A binder at this site has to cover exposed nonpolar side chains while also satisfying the charged groups and backbone atoms scattered among them. The surface, made of strands, a short helix and loops, belongs to a DUF4143 domain-containing protein from Actinomycetes, and the binder is a nanobody. Every complex here is a computer model, and every binding outcome is a prediction drawn from those models rather than a measurement.

Target sequence: MEVDAVIETPDGRLIGIEVKAGATVRTDDLAGLRNLARHAGDRFVAGYVVYTGGQTLPFGDRLRAIPLDALWTLAP

Starting nanobody: EVQLVESGGGLVQTGDSLRLSCAASGSTLEFEVVAWFRQAPGKQRELVARVIGYALTEYADFAKVRFTISRDTAKQTVYLQMSSLRPEDTAVYYCAVYVNGDTYWGQGTQVTVSS

Structure prediction before any mutation:
């Protein structure tokens, strides 16, 4: 139940990232992010499954699936 | 469909703070990316800050200490809190959002910082 990446902000808060090579996200795909949220407690601010679908999908508990292209849209 | 209106710009002194607002209308969808850009005279438009999804933030180097991007999804509003303003921050500031495959831009709000 590990995540692909964990980003720590300067103030010590955590964001979890999973990458999925597919356009469908199932509840099982969130298991690692839910585990991170449970262990990190108040430090956890968000978890994302980056996938190939076109829409942001909510999964509760600050968890979302986001389109891969959002990572470089409106980028530096 | 999505319309963005920036406000809060103006003429201020070096060291002042300003809060820019960007009111969004024409959609109730959750924006996938929200961002502030700026463009000074004779320069290219540059990213100030963006939020991907709910909380994944990225700041330009010049902004990461002095500026804070935030959003209020209930009001469909994006904010840029700017502090310790300097003359080099003088620019037109633009709000932008990405939603449902499209990018939308506001018309911009002028920020002028005098020495």
């Amino acid at each position: 139940m590990e995540v692909d990446a964990v980003i720590e902000t300067p103030d010590g808060r955590l964001i979890g990232i999973e990458v999925k090579a597919g356009a469908t996200v199932r509840t099982d795909d969130l298991a690692g992010l839910r585990n991170l949220a449970r262990h990190a407690g108040d430090r956890f601010v968000a978890g994302y499954v980056v996938y190939t679908g076109g829409q942001t999908l909510p999964f509760g508990d600050r968890l979302r699936a986001i389109p891969l292209d959002a990572l470089w849209t409106l980028a530096p | 469909e999505v319309q963005l209106v920036e406000s809060g710009g103006g003429l201020v002194q070096t060291g002042d703070s300003l809060r820019l607002s960007c009111a969004a209308s024409g959609s109730t969808l959750e924006f996938e990316v929200v961002a502030w850009f700026r463009q000074a005279p004779g320069k290219q438009r540059e990213l100030v800050a963006r939020v991907i999804g709910y909380a994944l933030t990225e700041y330009a180097d010049f902004a990461k200490v002095r500026f804070t991007i935030s959003r209020d999804t209930a009001k469909q509003t994006v904010y840029l809190q700017m502090s310790s303003l300097r003359p080099e921050d003088t620019a037109v500031y633009y709000c932008a959002v990405y939603v449902n495959g499209d990018t939308y831009w506001g018309q911009g709000t002028q920020v002028t910082v005098s020495s």

Numbering is sequential along each chain and follows no antibody scheme. Each variant carries replacements in the nanobody and is compared with the parent, the best design up to that point.

## Variant 1

Glu32Asp in CDR1 and Tyr54Asp in CDR2 together are expected to enhance affinity. Glu32 hydrogen-bonds to the backbone of target Thr56 and rests on Pro67, whereas the shorter Asp32 bonds to Thr56 and packs against it and Ile66. Tyr54 lies against target Arg62 and Arg64; Asp54 trades this for a salt bridge with Arg64 and keeps the backbone hydrogen bond to Tyr48.

Elsewhere, binder Ala55 loses its bond to target Tyr48 but meets Ile15, and binder Tyr98 reaches target Ala70. The charge pairing may help, though neither replacement is isolated. This variant becomes the parent.

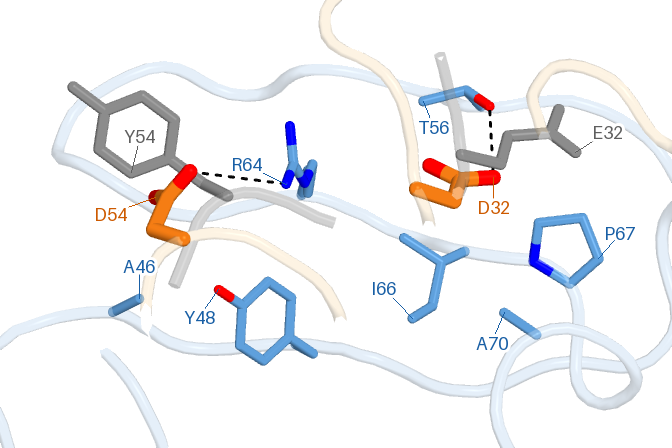
Glu32Asp and Tyr54Asp near target Tyr48, Thr56, Arg64 and Ile66, with old side chains gray, new ones orange and target residues blue. The close-ups each come from a single predicted structure, whose polar contacts are dashed; the text follows the consensus of the predictions, so the two can differ.

## Variant 2

With Arg50Glu in CDR2 and Asn100Thr in CDR3, the nanobody is far less likely to bind, by the model, and has no reliable placement. Arg50 donates hydrogen bonds to the backbone of target Leu71 and Thr73, which glutamate cannot do. Asn100 bonds with target Thr56, and threonine may lack the reach. Either could explain the result.

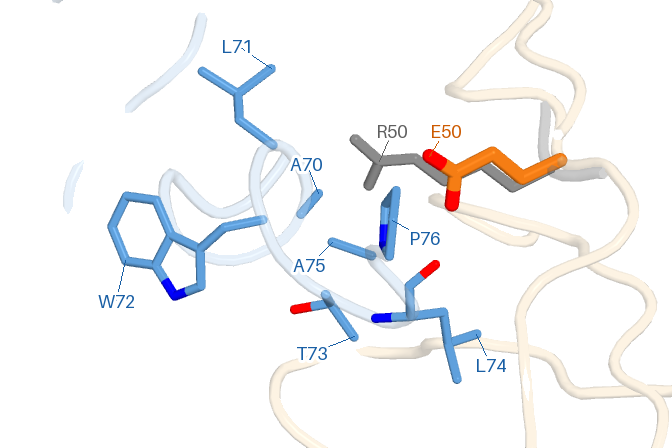
Arg50Glu, laid onto the parent's pose, beside target Leu71, Thr73 and Ala75.

## Variant 3

Leu56Gln in CDR2 and Tyr98Asn in CDR3 bring a large predicted loss, with no dependable complex. In the parent, Leu56 touches target Ile7, and the Tyr98 ring lies across target Asp69, Ala70 and Thr73. Both replacements put a polar amide where a nonpolar surface does the packing, which plausibly weakens the fit.

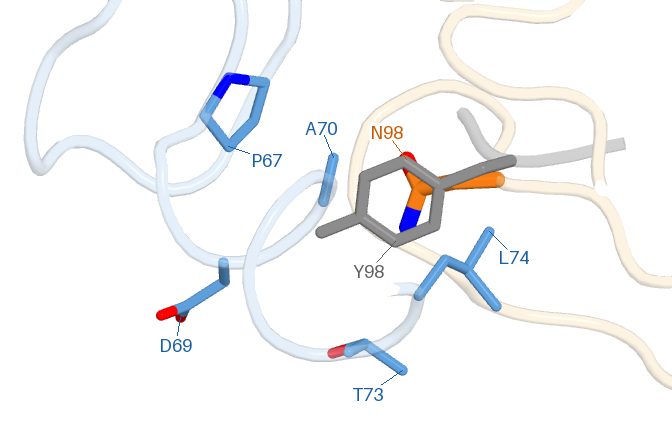
Tyr98Asn with target Asp69, Ala70 and Thr73.

## Variant 4

Val33Tyr in CDR1 with Gly53Leu in CDR2 is expected to reduce affinity sharply. The model cannot settle on a bound arrangement. Val33 sits against target Ala70 and Leu74, where a tyrosine ring may not fit, while Gly53 only grazes target Tyr48 and Arg64. Both replacements add bulk, and this pair alone cannot show which matters.

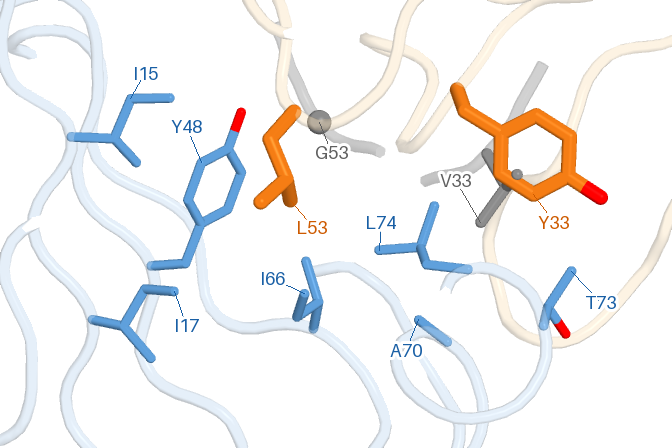
Gly53Leu and Val33Tyr among target Tyr48, Ile66, Ala70 and Leu74.

## Variant 5

Combining Ile52Arg in CDR2 with Tyr98Thr makes binding much less likely in the model. Ile52 contacts Leu71 on the target helix, and arginine would bring a charge to that hydrophobic spot. Threonine, meanwhile, is probably too small to cover the helix as Tyr98 does. No trustworthy pose emerges to confirm either idea.

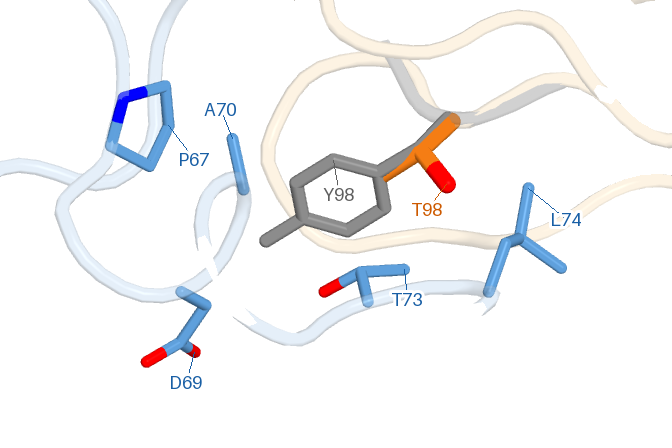
Tyr98Thr, laid onto the parent's pose, facing target Asp69, Ala70 and Thr73.

## Variant 6

Val97Thr and Thr103Tyr, both in CDR3, give a steep predicted loss and leave the docking uncertain. Val97 hardly meets target Leu74, so any effect there may be indirect. Thr103 packs directly on Leu74 alongside several other binder residues, and tyrosine could crowd them.

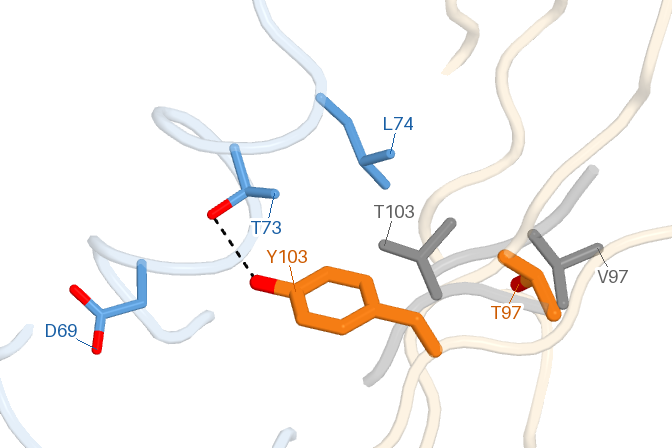
Thr103Tyr and Val97Thr near target Thr73 and Leu74.

## Variant 7

For Ala35Leu in CDR1 plus Arg50Leu, the expected drop in affinity is large. Ala35 is part of the lining around target Leu74, and a bigger side chain could take the space Leu74 needs. Leucine at 50, like glutamate earlier, cannot supply arginine's hydrogen bonds to the target backbone. The variant has no convincing pose, so both explanations remain inferences.

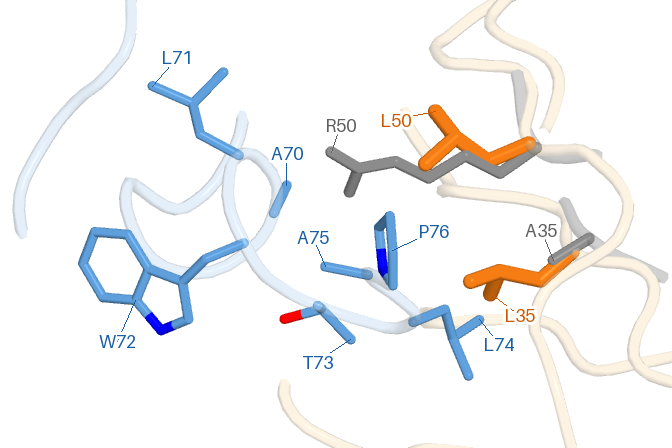
Arg50Leu and Ala35Leu, laid onto the parent's pose, around target Leu71, Thr73, Leu74 and Ala75.

## Variant 8

Asp54Phe and Asn100Asp leave predicted affinity about unchanged. Phe54 gives up the salt bridge with target Arg64, packs on Ala46, Tyr48 and Arg62, and retains the backbone bond to Tyr48. Asp100 preserves the hydrogen bonding of Asn100 to target Thr56. Position 54 thus seems open to quite different chemistry, with packing perhaps offsetting the lost charge pair. The parent stays.

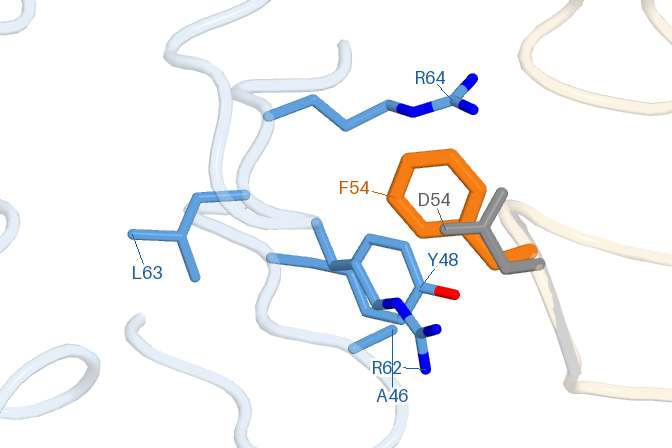
Asp54Phe beside target Ala46, Tyr48, Arg62 and Arg64.

## Variant 9

Gly53Leu paired with Thr103Asp is more likely to bind, by the model. Where glycine offers almost no contact, Leu53 packs on target Tyr48, Ile66 and Leu71, and its backbone bonds to Tyr48. Asp103 stays against target Leu74 and adds a hydrogen bond to Thr73, which binder Val33 now also touches. Binder Arg50 loses its bond to target Leu71, and binder Asp54 its backbone bond to Tyr48.

Filling a hydrophobic patch and pairing with a hydroxyl could both contribute. Since Leu53 is accommodated here, Val33Tyr becomes the likelier cause of the loss in variant 4. Both replacements carry forward into the new parent.

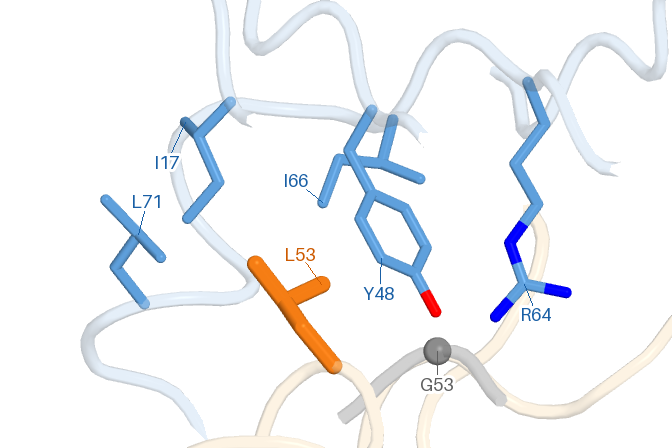
Gly53Leu with target Tyr48, Ile66 and Leu71.

## Variant 10

Ile52Val and Asp103Phe are expected to lower affinity greatly, and no credible complex forms. Valine is only a methylene smaller than isoleucine but might loosen the contact with target Leu71. Phenylalanine cannot keep the Asp103 hydrogen bond to target Thr73, and it again puts a ring beside Leu74.

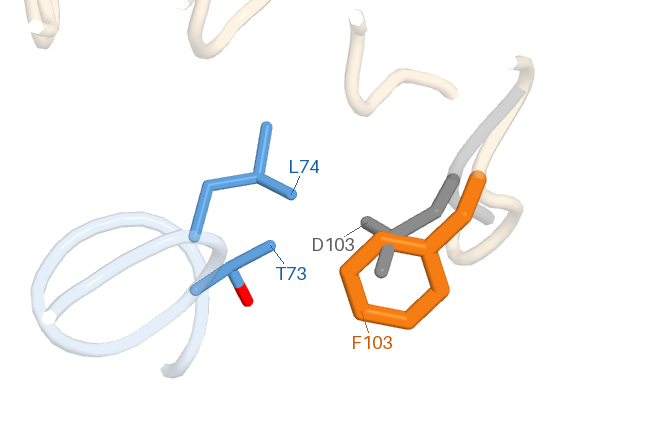
Asp103Phe next to target Thr73 and Leu74.

## Variant 11

A large predicted loss follows from Ile52Ser with Asp103Thr, which the model cannot place with confidence. Reverting to threonine probably forfeits the bond to target Thr73, but earlier parents dock with Thr103. Suspicion therefore falls mainly on Ser52, which is small and polar where Ile52 covers target Leu71.

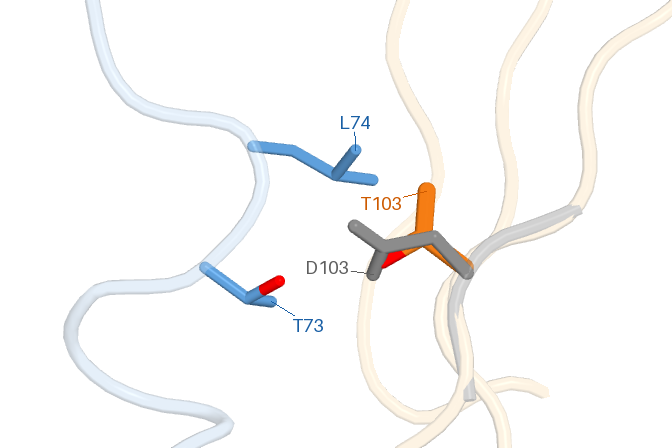
Asp103Thr, laid onto the parent's pose, by target Thr73 and Leu74.

## Variant 12

Tyr98Asn and Asp103Phe make the nanobody far less likely to bind in the model. Tyr98 and Asp103 both contact target Thr73, one by packing and one by hydrogen bonding, so the pair probably disturbs that region from both sides. With no reliable pose, their effects cannot be separated.

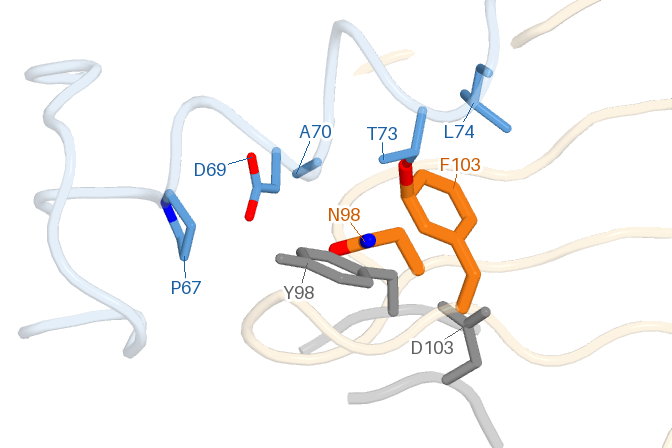
Tyr98Asn and Asp103Phe around target Asp69, Ala70, Thr73 and Leu74.

## Variant 13

The variant carrying Val33Leu and Asp103Tyr shows a severe predicted loss, its binding mode unresolved. Val33 nestles against target Ala70, Thr73 and Leu74, and Asp103 also borders Thr73 and Leu74. Enlarging both side chains may overfill an already close fit.

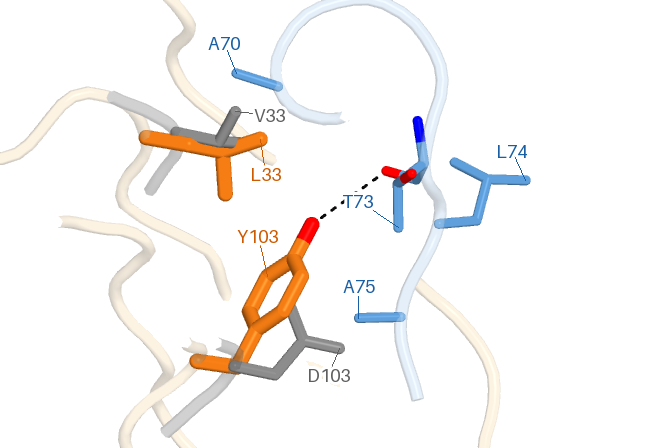
Asp103Tyr and Val33Leu near target Ala70, Thr73 and Leu74.

## Variant 14

Val33Leu, this time with Asp54Met, is expected to reduce affinity substantially, again without a dependable pose. In this parent Asp54 only brushes target Ile15 and Tyr48, and the position has already accepted tyrosine and phenylalanine. Leu33 is the more plausible cause, since its longer, differently branched side chain may not fit against target Ala70 and Leu74.

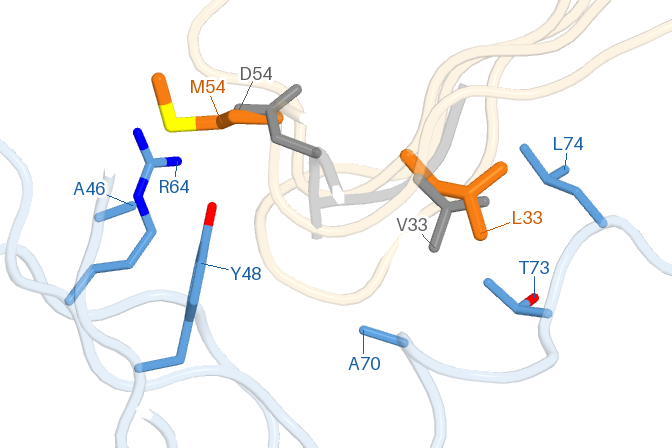
Val33Leu and Asp54Met with target Tyr48, Arg64, Ala70 and Leu74.

## Variant 15

Leu29Ile and Glu30Arg, both in CDR1, are less likely to bind, by the model, though the complex still forms. Leu29 rests on target Pro58, whereas Ile29 merely skims Thr56 and Arg64. Arg30 packs on target Arg64 and bonds to it through the backbone, but the Glu30 salt bridge gives way to neighboring positive charges.

Binder Phe31 and Leu53 also lose their backbone bonds to target Arg64 and Tyr48, respectively, and binder Asn100 leaves target Gln55. Repulsion and poorer packing may both be involved.

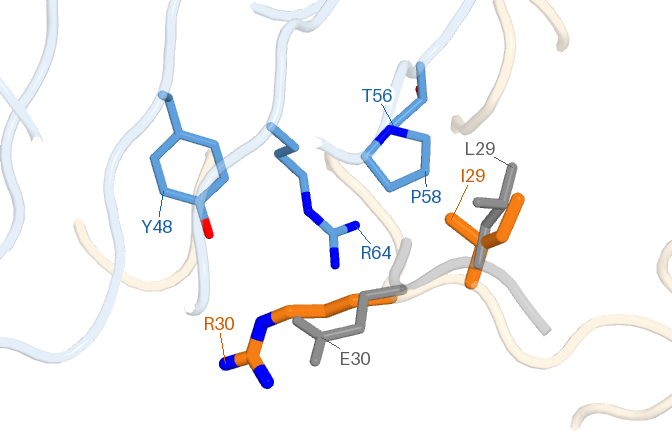
Glu30Arg and Leu29Ile beside target Thr56, Pro58 and Arg64.

## Variant 16

Asp32Tyr and Ala35Gly in CDR1 produce a major predicted loss. In the current parent, Asp32 bonds to target Thr56, packs on Thr56 and Ile66, and forms a salt bridge with Arg64. Tyrosine removes that charge and adds bulk, while glycine removes the methyl group that touches target Leu74. The model offers no firm placement to distinguish these effects.

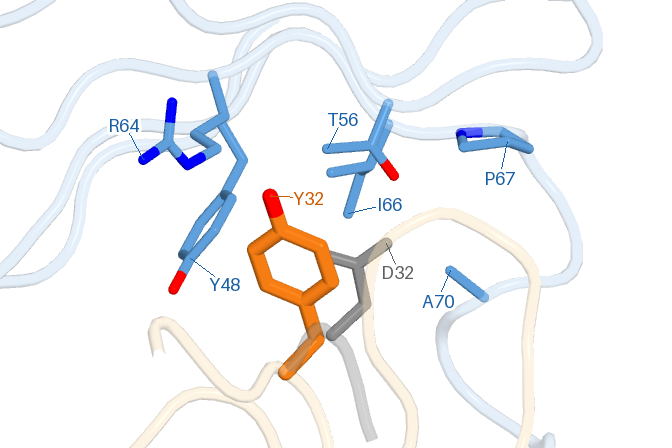
Asp32Tyr among target Thr56, Arg64 and Ile66.

## Variant 17

With Glu30Ser and Tyr98Asn, expected affinity falls steeply and the pose is undetermined. Serine cannot form the Glu30 salt bridge with target Arg64, and asparagine lacks the ring that covers the target helix. Every variant containing Asn98 has fared this way, which implicates it, although it always comes with another replacement.

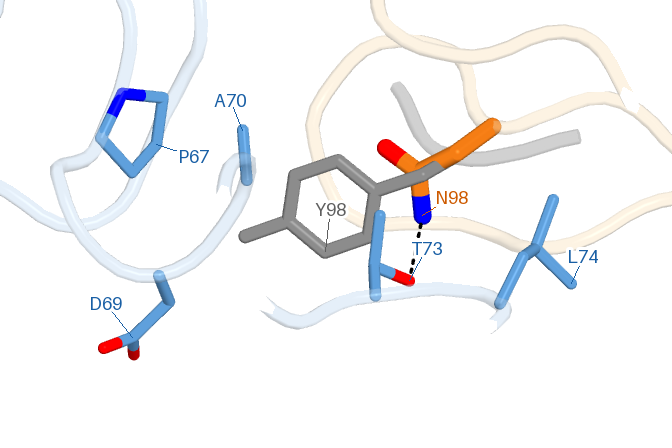
Tyr98Asn opposite target Asp69, Ala70 and Thr73.

## Variant 18

Leu53Ile and Asp54Ala in CDR2 yield a predicted gain. Ile53 still packs on target Tyr48, but lacks the Leu53 contacts with Ile66 and Leu71 and its backbone bond to Tyr48. Ala54 takes up a backbone bond to Tyr48, where Asp54 makes little contact. These contacts do not readily explain the gain, though removing an unpaired charge near target Ile15 might help. Both replacements are kept.

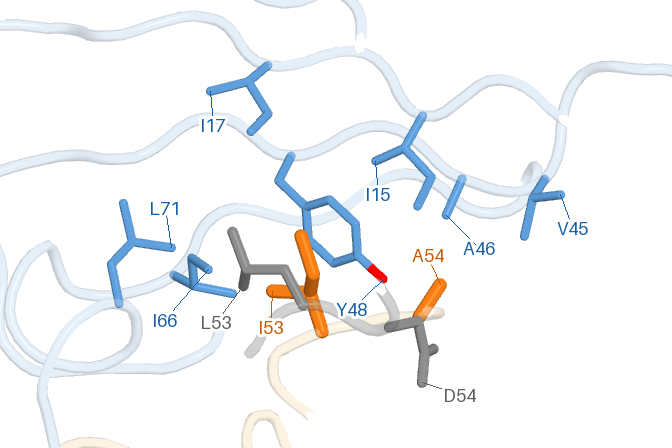
Leu53Ile and Asp54Ala near target Ile15, Tyr48, Ile66 and Leu71.

## The final design and the site's preferences

Variant 18 is the best design overall. It differs from the start by Glu32Asp, Gly53Ile, Tyr54Ala and Thr103Asp and is far more likely to bind, by the model, although confidence in its interface is only moderate.

Final nanobody: EVQLVESGGGLVQTGDSLRLSCAASGSTLEFDVVAWFRQAPGKQRELVARVIIAALTEYADFAKVRFTISRDTAKQTVYLQMSSLRPEDTAVYYCAVYVNGDDYWGQGTQVTVSS

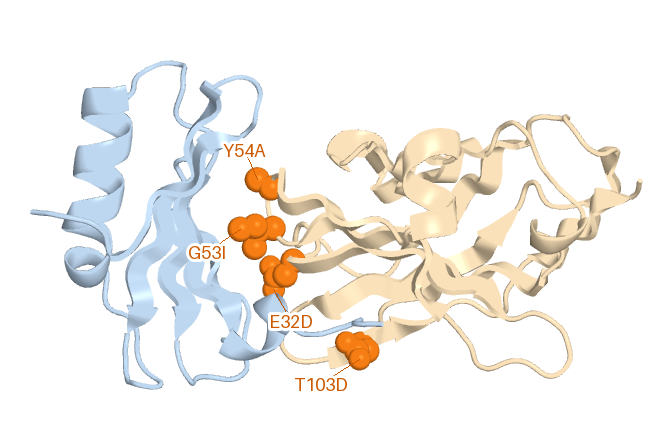
The whole final complex, with the target pale blue, the binder pale orange and side chains that differ from the start as orange spheres.

The predictions favor a close-fitting pocket for target Leu74, formed by binder Val33, Ala35, Ala96 and Asp103 with framework Phe37 and Trp105. Along the target helix and following loop, they favor the Tyr98 ring over Asp69 and Ala70, Ile52 against Leu71, and hydrogen bonds to Thr73 from Arg50 and Asp103.

Near target Arg64, acidic side chains are preferred at binder positions 30 and 32, with the short Asp32 also bonding to target Thr56. Asparagine or aspartate at binder 100 serves Thr56 as well. Target Tyr48 is best met by a branched hydrophobic residue at binder 53 and a backbone hydrogen bond from 54, where side-chain identity appears more flexible.

Because replacements always come in pairs, the cautions for individual binder positions are inferences. The predictions argue against positive charge at 30, larger residues at 33, any departure from Ala35, Arg50 or Ile52, small polar residues at 98, and aromatic rings at 32 or 103.